The target was osmotically inducible protein OsmC from Isoptericola.

Target sequence: MTDQTVEDAPAAVTPSPTDPLWVERTGTRTYRGFSARGATVEIGPSSEGAVFTPGELLKIALAACAGMSSDTKFSRVLGDDYETTIRVENGKDMEDDRYPVLSEIFEIDLSGLDEKTRAKTLLLAQRSIDRACTVGRTLKAGAEVPPAEFLPPQD

Starting minibinder sequence: GEYEARIAYSLLKRALNSEDEKERKYLISLIRKLMVKNRDDKEIMDLIFDVYSELEFEYIDPDEDTEIALSVFDSVDDIFRQVGYYNY

In silico complex, binder last:
């Protein structure tokens, strides 16, 4: 009887088990990330060329999440073929070895919109980013990261 | 399909035009029930999203105080997220 709880529990979207994600070591300080759906990503230090560093992936995840969160607000007024590039810039604070600030910059052509439509679109897009972007919300709240566990390989 | 979208439109319009917070919360709860019931029907959910998007664009005015409307739309946006419509 699987239907009952889904129909009656709209606010009970508790964190459920997600599809597996993992990384496998591919060499000295290099890794490949995997999803159960078959997506992959190459990870390593910037000296290895065409790989992403973990910090770069954090920034890319934030940018993409903002884009996905705001997408329908822009496409409604610009059309389904609209273009945007979203950059993430970080603050310069080397003392704690972290990003104290992550700024999102949308490069998007709004010049075809009148002033009122442009202002409304930006208001709605920003509200969607603030409310719907899981990556952004996680960074703003901070997440608990307990000590790692070390277990023998499983079959 | 079209029937569920008409219900969503009616419930949203009533909530957007109500000055009674209790009434708005009740109407939003009816919208929630409709969306939870239909969450796995993409055609219906897309039509409800179109209704939501059209009314959002109509009712929000950056030059005016539209905080009631913003609050209603925030609540419905939360429902879309909670039922998995955005697929994050």
């Amino acid at each position: 009887m699987t239907d009952q709880t889904v129909e009656d529990a709209p606010a009970a979207v508790t964190p459920s088990p997600t599809d597996p994600l993992w990384v496998e070591r591919t060499g000295t300080r290099t890794y490949r990330g995997f999803s159960a759906r078959g997506a992959t990503v190459e990870i390593g230090p910037s000296s290895e060329g065409a790989v992403f560093t973990p910090g770069e992936l954090l920034k890319i995840a934030l940018a993409a999440c903002a884009g996905m969160s705001s997408d329908t607000k822009f496409s409604r007024v610009l059309g389904d073929d609209y273009e945007t590039t979203i950059r993430v810039e970080n603050g310069k604070d080397m003392e704690d070895d972290r990003y104290p600030v992550l700024s999102e910059i949308f490069e998007i052509d709004l010049s075809g919109l009148d002033e009122k439509t442009r202002a409304k679109t930006l208001l709605l897009a920003q509200r969607s980013i603030d409310r719907a972007c899981t990556v952004g919300r996680t960074l703003k709240a901070g997440a608990e990261v307990p000590p790692a566990e070390f277990l023998p390989p499983q079959d | 399909g079209e029937y569920e979208a008409r219900i969503a439109y009616s419930l949203l319009k009533r909530a957007l035009n109500s000055e009674d917070e209790k009434e708005r919360k009740y109407l939003i709860s009816l919208i929630r029930k409709l969306m939870v019931k239909n969450r796995d029907d993409k055609e219906i959910m897309d039509l409800i999203f179109d209704v939501y998007s059209e009314l959002e664009f109509e009712y929000i005015d950056p030059d005016e105080d539209t905080e009631i409307a913003l609050s209603v739309f925030d609540s419905v946006d939360d429902i879309f997220r909670q039922v998995g419509y955005y697929n994050y």

All structures and binding effects described here were computed predictions, not measurements.

## Variant 1

R39->H/F57->W in the binder was predicted to boost binding. On helix 3, W57 kept phenylalanine's contacts with target R76, V77 and K120 and also reached T117 and L124, while loop residue H39 made no lasting contact. The binder shifted, and its E54 formed a salt bridge with target R76. The larger ring probably filled the site better. This variant became the template, the basis for further changes until another surpassed it.

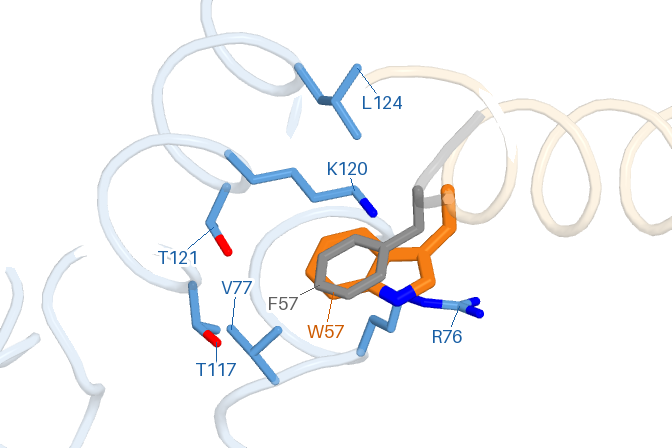
F57->W among target R76, V77, T117, K120, T121 and L124, with the old side chain gray, the new one orange and target residues blue. In every panel, a dashed line is a polar contact in that particular model; the discussion ignores those that don't recur across predictions.

## Variant 2

With R32->T/H39->K, predicted binding was essentially unchanged, and the template stayed. Helix 2 lost its contact from R32 to target D8, and neither residue at binder position 39 engaged the target. Both positions seemed peripheral.

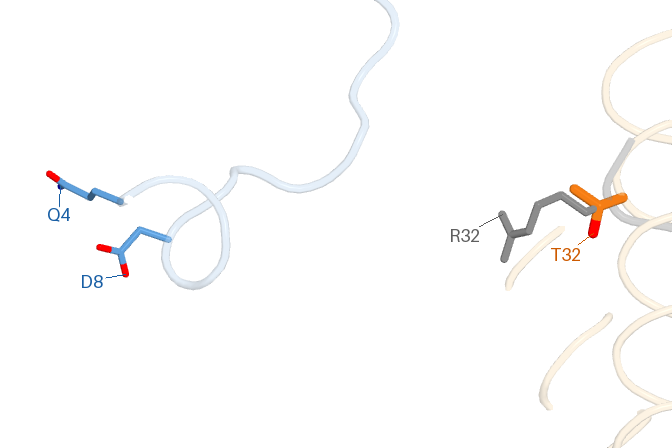
R32->T near target Q4 and D8.

## Variant 3

R32->K/K33->R/W57->F was predicted to bind more weakly. The helix 2 changes gave up contacts with target D8, and restoring phenylalanine removed those with target T117 and L124. Since R32 had just proved dispensable, the smaller ring was the likelier cause.

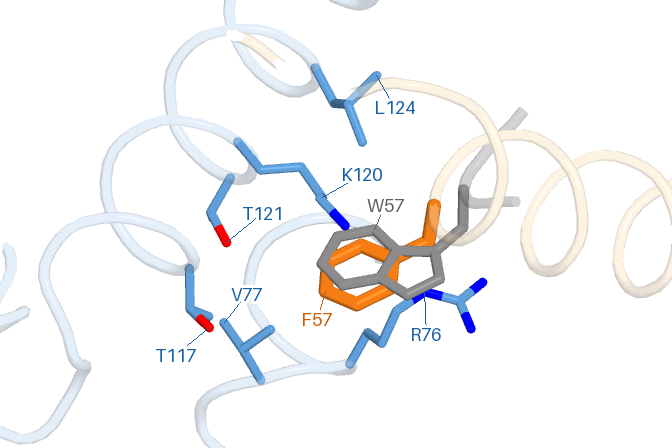
W57->F among target R76, V77, T117, K120, T121 and L124.

## Variant 4

D61->V/D77->N/Y88->R was predicted to diminish binding. Replacing the aspartates, in the loop after helix 3 and on helix 4, broke salt bridges to target K116 and R131. The binder's terminal tyrosine had rested against target M68, S69 and A132, which arginine failed to engage. Any of these losses could have mattered.

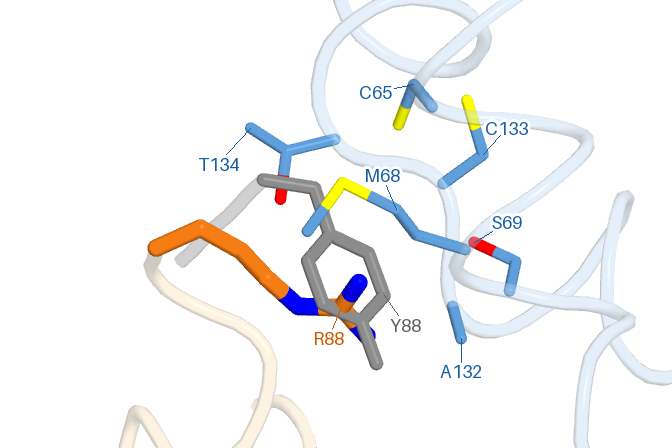
Y88->R near target C65, M68, S69, A132, C133 and T134.

## Variant 5

Predicted binding was greatly reduced by D78->F/R81->W, both on helix 4. D78 had paired with target R131, while R81, despite nearby positive charges, had hydrogen-bonded to that residue's backbone and lain against target R137. The aromatic replacements kept only a glancing contact with R137, suggesting that bulk could not substitute for polar partners here.

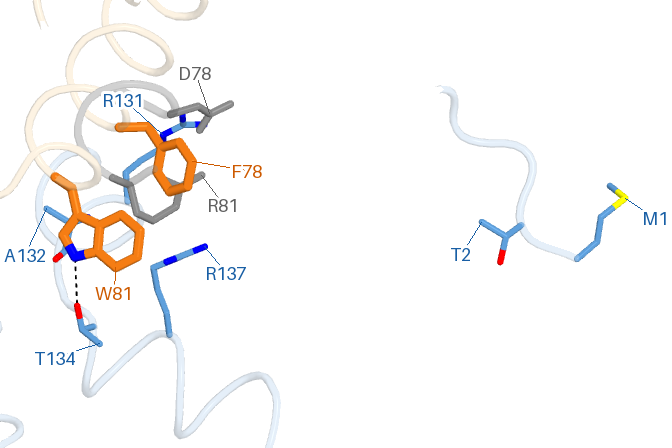
D78->F/R81->W near target R131, A132, T134 and R137.

## Variant 6

The I60->G/D77->E variant was predicted to bind more weakly. Loop residue I60 had contacted target L124 and made a backbone hydrogen bond to K120; glycine did neither. The binder moved, and its E77 and D78 made no salt bridges to target R131. A more flexible loop may have unsettled the wider interface.

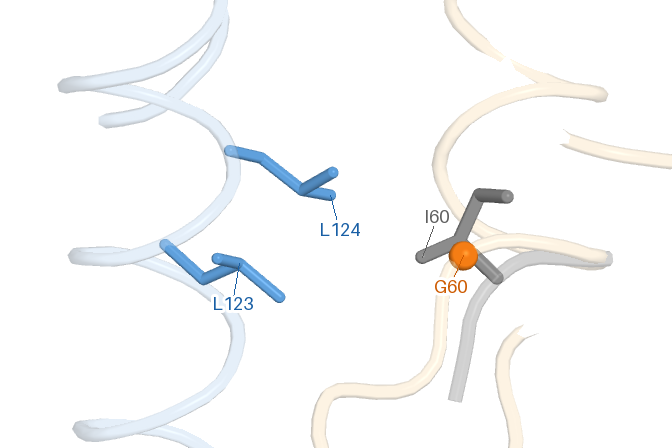
I60->G beside target L123 and L124.

## Variant 7

W57->Q/D61->L was predicted to diminish binding sharply. Q57 hydrogen-bonded to target R76 but abandoned V77, T117 and L124, and L61 lost the salt bridge to target K116. Binder E54 and I60 also lost polar bonds. A new hydrogen bond was apparently poor compensation for the ring's broad nonpolar surface.

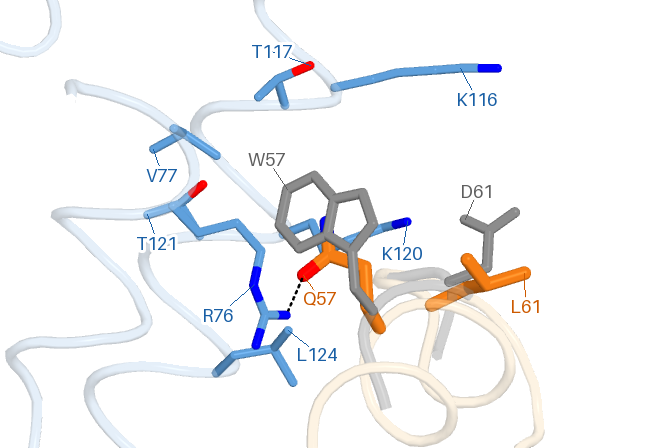
W57->Q/D61->L near target R76, V77, K116, T117, K120 and L124.

## Variant 8

D63->S/S75->Q left predicted binding about the same, so the template was retained. Loop residue S63 lost the salt bridge to target K116, perhaps tolerably because binder D61 also paired with that lysine. Position 75 on helix 4 stayed clear of the target.

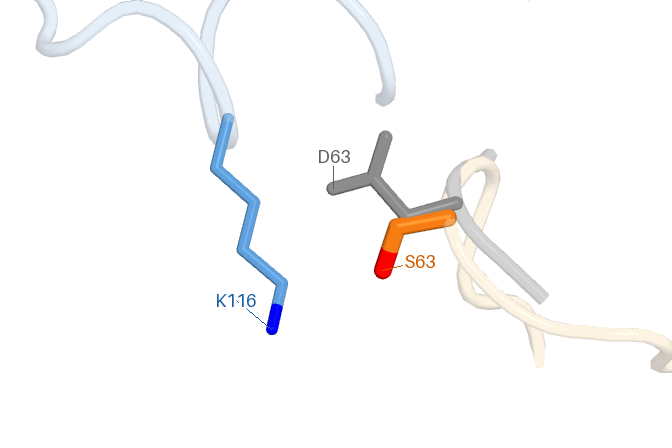
D63->S near target K116.

## Variant 9

For E54->A/S75->R, predicted binding was reduced. Alanine on helix 3 could not maintain the salt bridge to target R76, and binder R75 found no partner. The lost charge pair was a plausible cause, although adding positive charge against this basic surface may also have hurt.

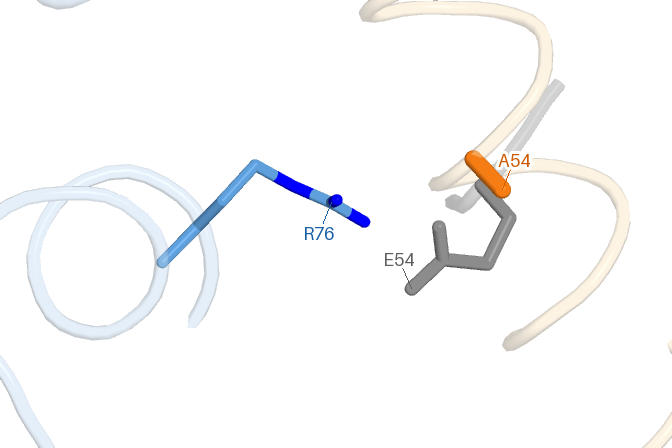
E54->A near target R76.

## Variant 10

E56->R/P62->S/D63->W was predicted to bind far more weakly. No reliable bound arrangement emerged, so new contacts could not be assessed. In the template, E56 on helix 3 had paired with target K73, P62 had rested on target A119 and K120, and D63 had paired with target K116. Charge reversal opposite K73 might have been repulsive.

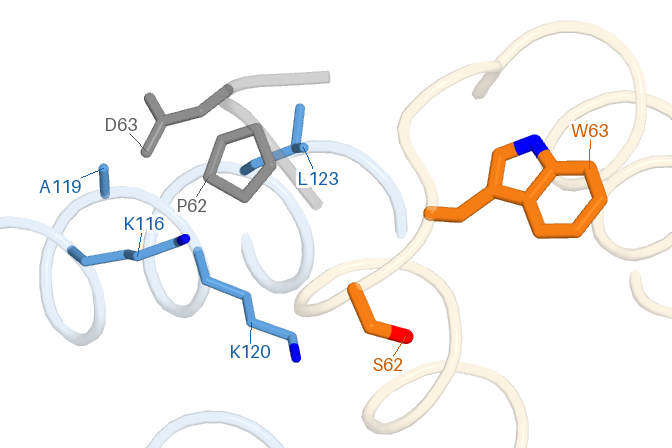
P62->S/D63->W, laid onto the template's pose, near target K116, A119, K120 and L123.

## Variant 11

E56->Q/P62->L was predicted to boost binding and became the template. Q56 surrendered the salt bridge to target K73 but still touched L124, and L62 took over proline's contacts with target A119 and K120. As the binder shifted, its F49 reached target T72 and its I60 settled against K120, while its D77 lost the bridge to R131. Better nonpolar fit may have outweighed the lost charge pairs.

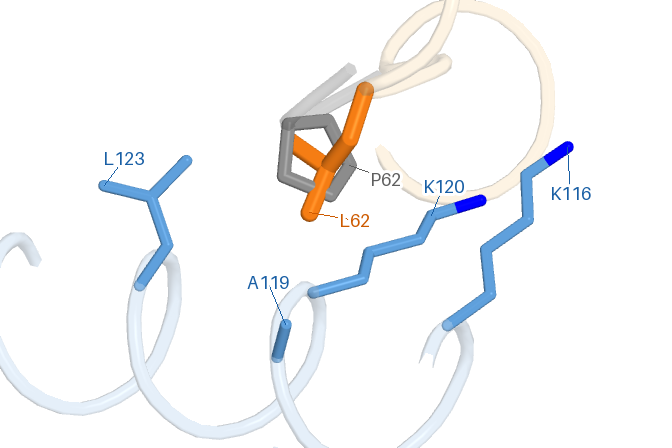
P62->L near target K116, A119, K120 and L123.

## Variant 12

I28->F/F49->L was predicted to diminish binding. On helix 3, leucine only grazed target T72, where phenylalanine had made firm contact, and F28 on helix 2 stayed off the target. The binder moved, losing contacts with target V13 but gaining polar bonds to R131 and T134, so the cause was unclear.

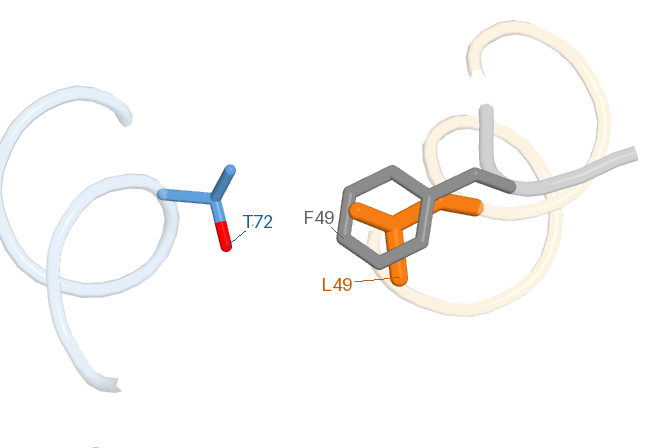
F49->L beside target T72.

## Variant 13

Predicted binding was reduced with D63->Y/D77->Q. Y63 leaned against target K116 without a salt bridge, and Q77 hydrogen-bonded to target S128 while still touching R131. The contacts did not readily explain the decline, though removing two acids may have weakened attraction to the basic surface.

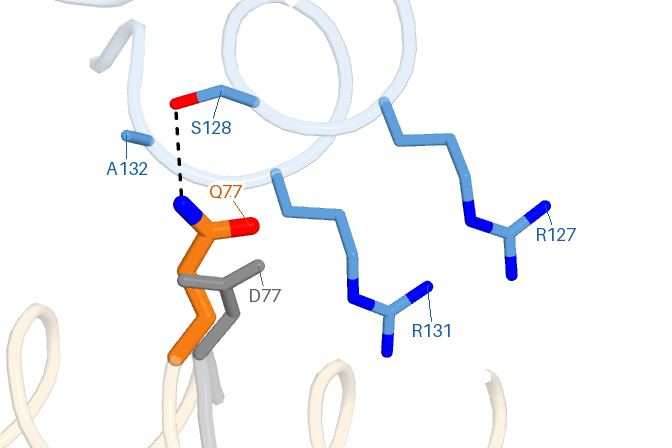
D77->Q near target R127, S128, R131 and A132.

## Variant 14

H39->Y/L62->D was predicted to bind more weakly. H39 had come to touch target V13, which tyrosine did not. D62 still met target A119, but both it and binder I60 lost their side-chain contact with K120. This spot seemed to suit a nonpolar partner for the lysine's hydrocarbon stem better than a short acid.

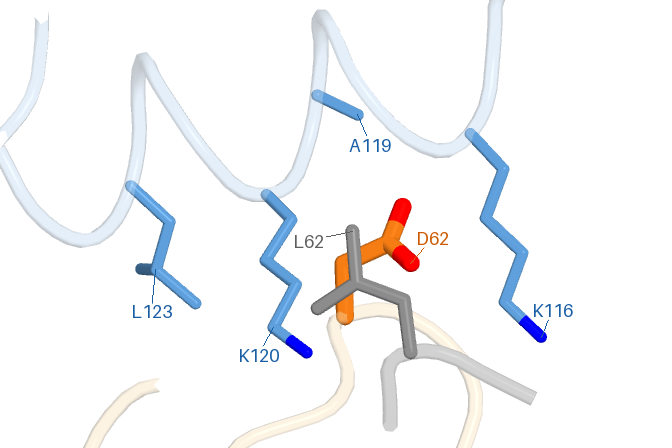
L62->D near target K116, A119, K120 and L123.

## Variant 15

With K13->E/S53->D/L70->F, predicted binding was improved, giving a new template. D53 on helix 3 hydrogen-bonded to target T72 and formed salt bridges with K73 and R76, displacing binder E54 as the partner of R76. On helix 4, F70 extended leucine's contact with target R127 to L123 and L124. E13 on helix 1 made no contact. Both charge pairing and broader packing plausibly contributed.

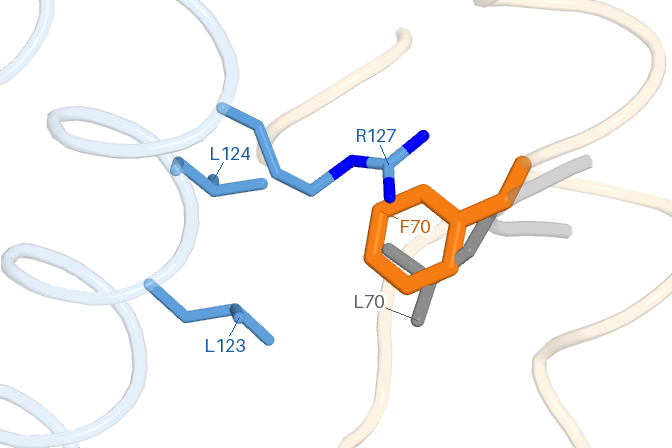
L70->F against target L123, L124 and R127.

## Variant 16

F70->Q/D74->E, on helix 4, was predicted to diminish binding. Q70 hydrogen-bonded to target R127 but left L123 and L124. E74 kept aspartate's charge yet lost its salt bridges to target R127 and R131, suggesting that side-chain length mattered.

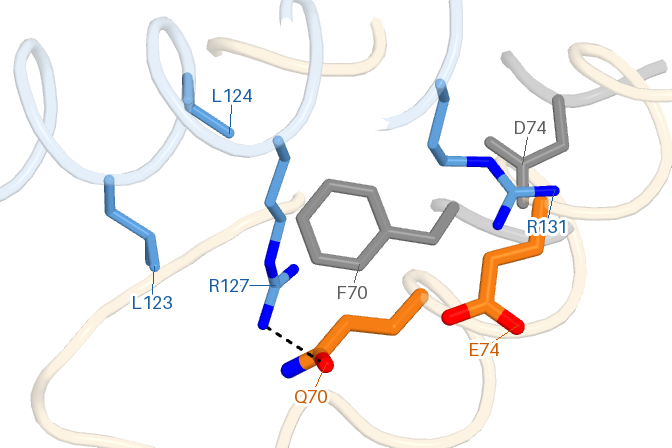
F70->Q/D74->E near target L123, L124, R127 and R131.

## Variant 17

S29->A/E54->Q/Y86->K left predicted binding much as it was, and the template stood. Binder position 29 lay off the interface, and position 54 now only brushed target R76, so its charge was probably redundant. In the binder's tail, K86 still hydrogen-bonded to target T134, while it and Y88 lost contact with target A132.

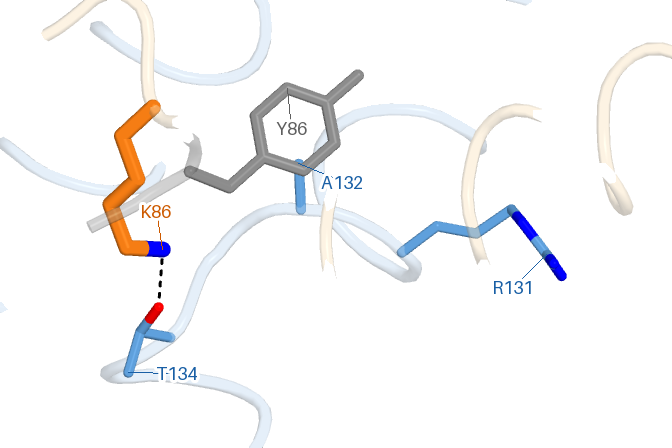
Y86->K near target R131, A132 and T134.

## What the predictions favored

Variant 15 was the best overall and was predicted to bind far more tightly than the starting design. It carried K13->E/R39->H/S53->D/E56->Q/F57->W/P62->L/L70->F.

Final sequence: GEYEARIAYSLLERALNSEDEKERKYLISLIRKLMVKNHDDKEIMDLIFDVYDELQWEYIDLDEDTEIAFSVFDSVDDIFRQVGYYNY

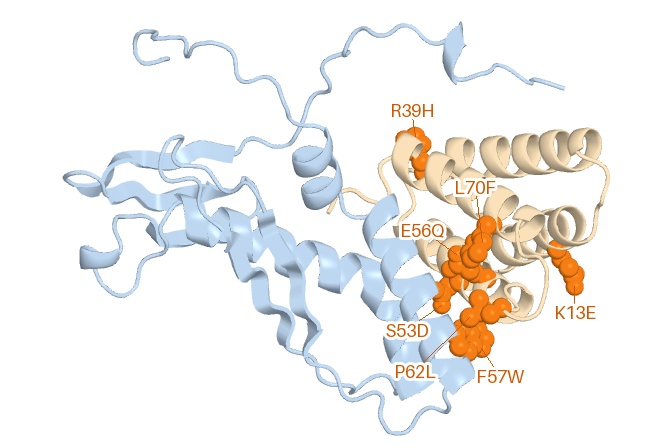
The final complex, with the target pale blue, the binder pale orange and side chains that differ from the start as orange spheres.

The predictions favored nonpolar side chains on the target's helical patch around V77, A119, K120, L123 and L124: tryptophan at binder position 57, phenylalanine at 70, and aliphatic residues at 60 and 62. Binder F49 and Y88 extended the aromatic contacts to target T72 and M68.

Around this patch, the target's basic residues were best met by aspartates: binder D53 for K73 and R76, D61 for K116, and D74, D77 and D78 for the region of R127 and R131, with binder R81 bonding to the R131 backbone. Not every salt bridge was needed, since those from binder positions 56 and 63 could be spared.

The predictions disfavored shrinking the nonpolar anchors or making them polar, lengthening D74, placing aromatics at 78 and 81, and putting a positive charge opposite target K73. Because changes always came in groups, these preferences remained inferences about individual positions.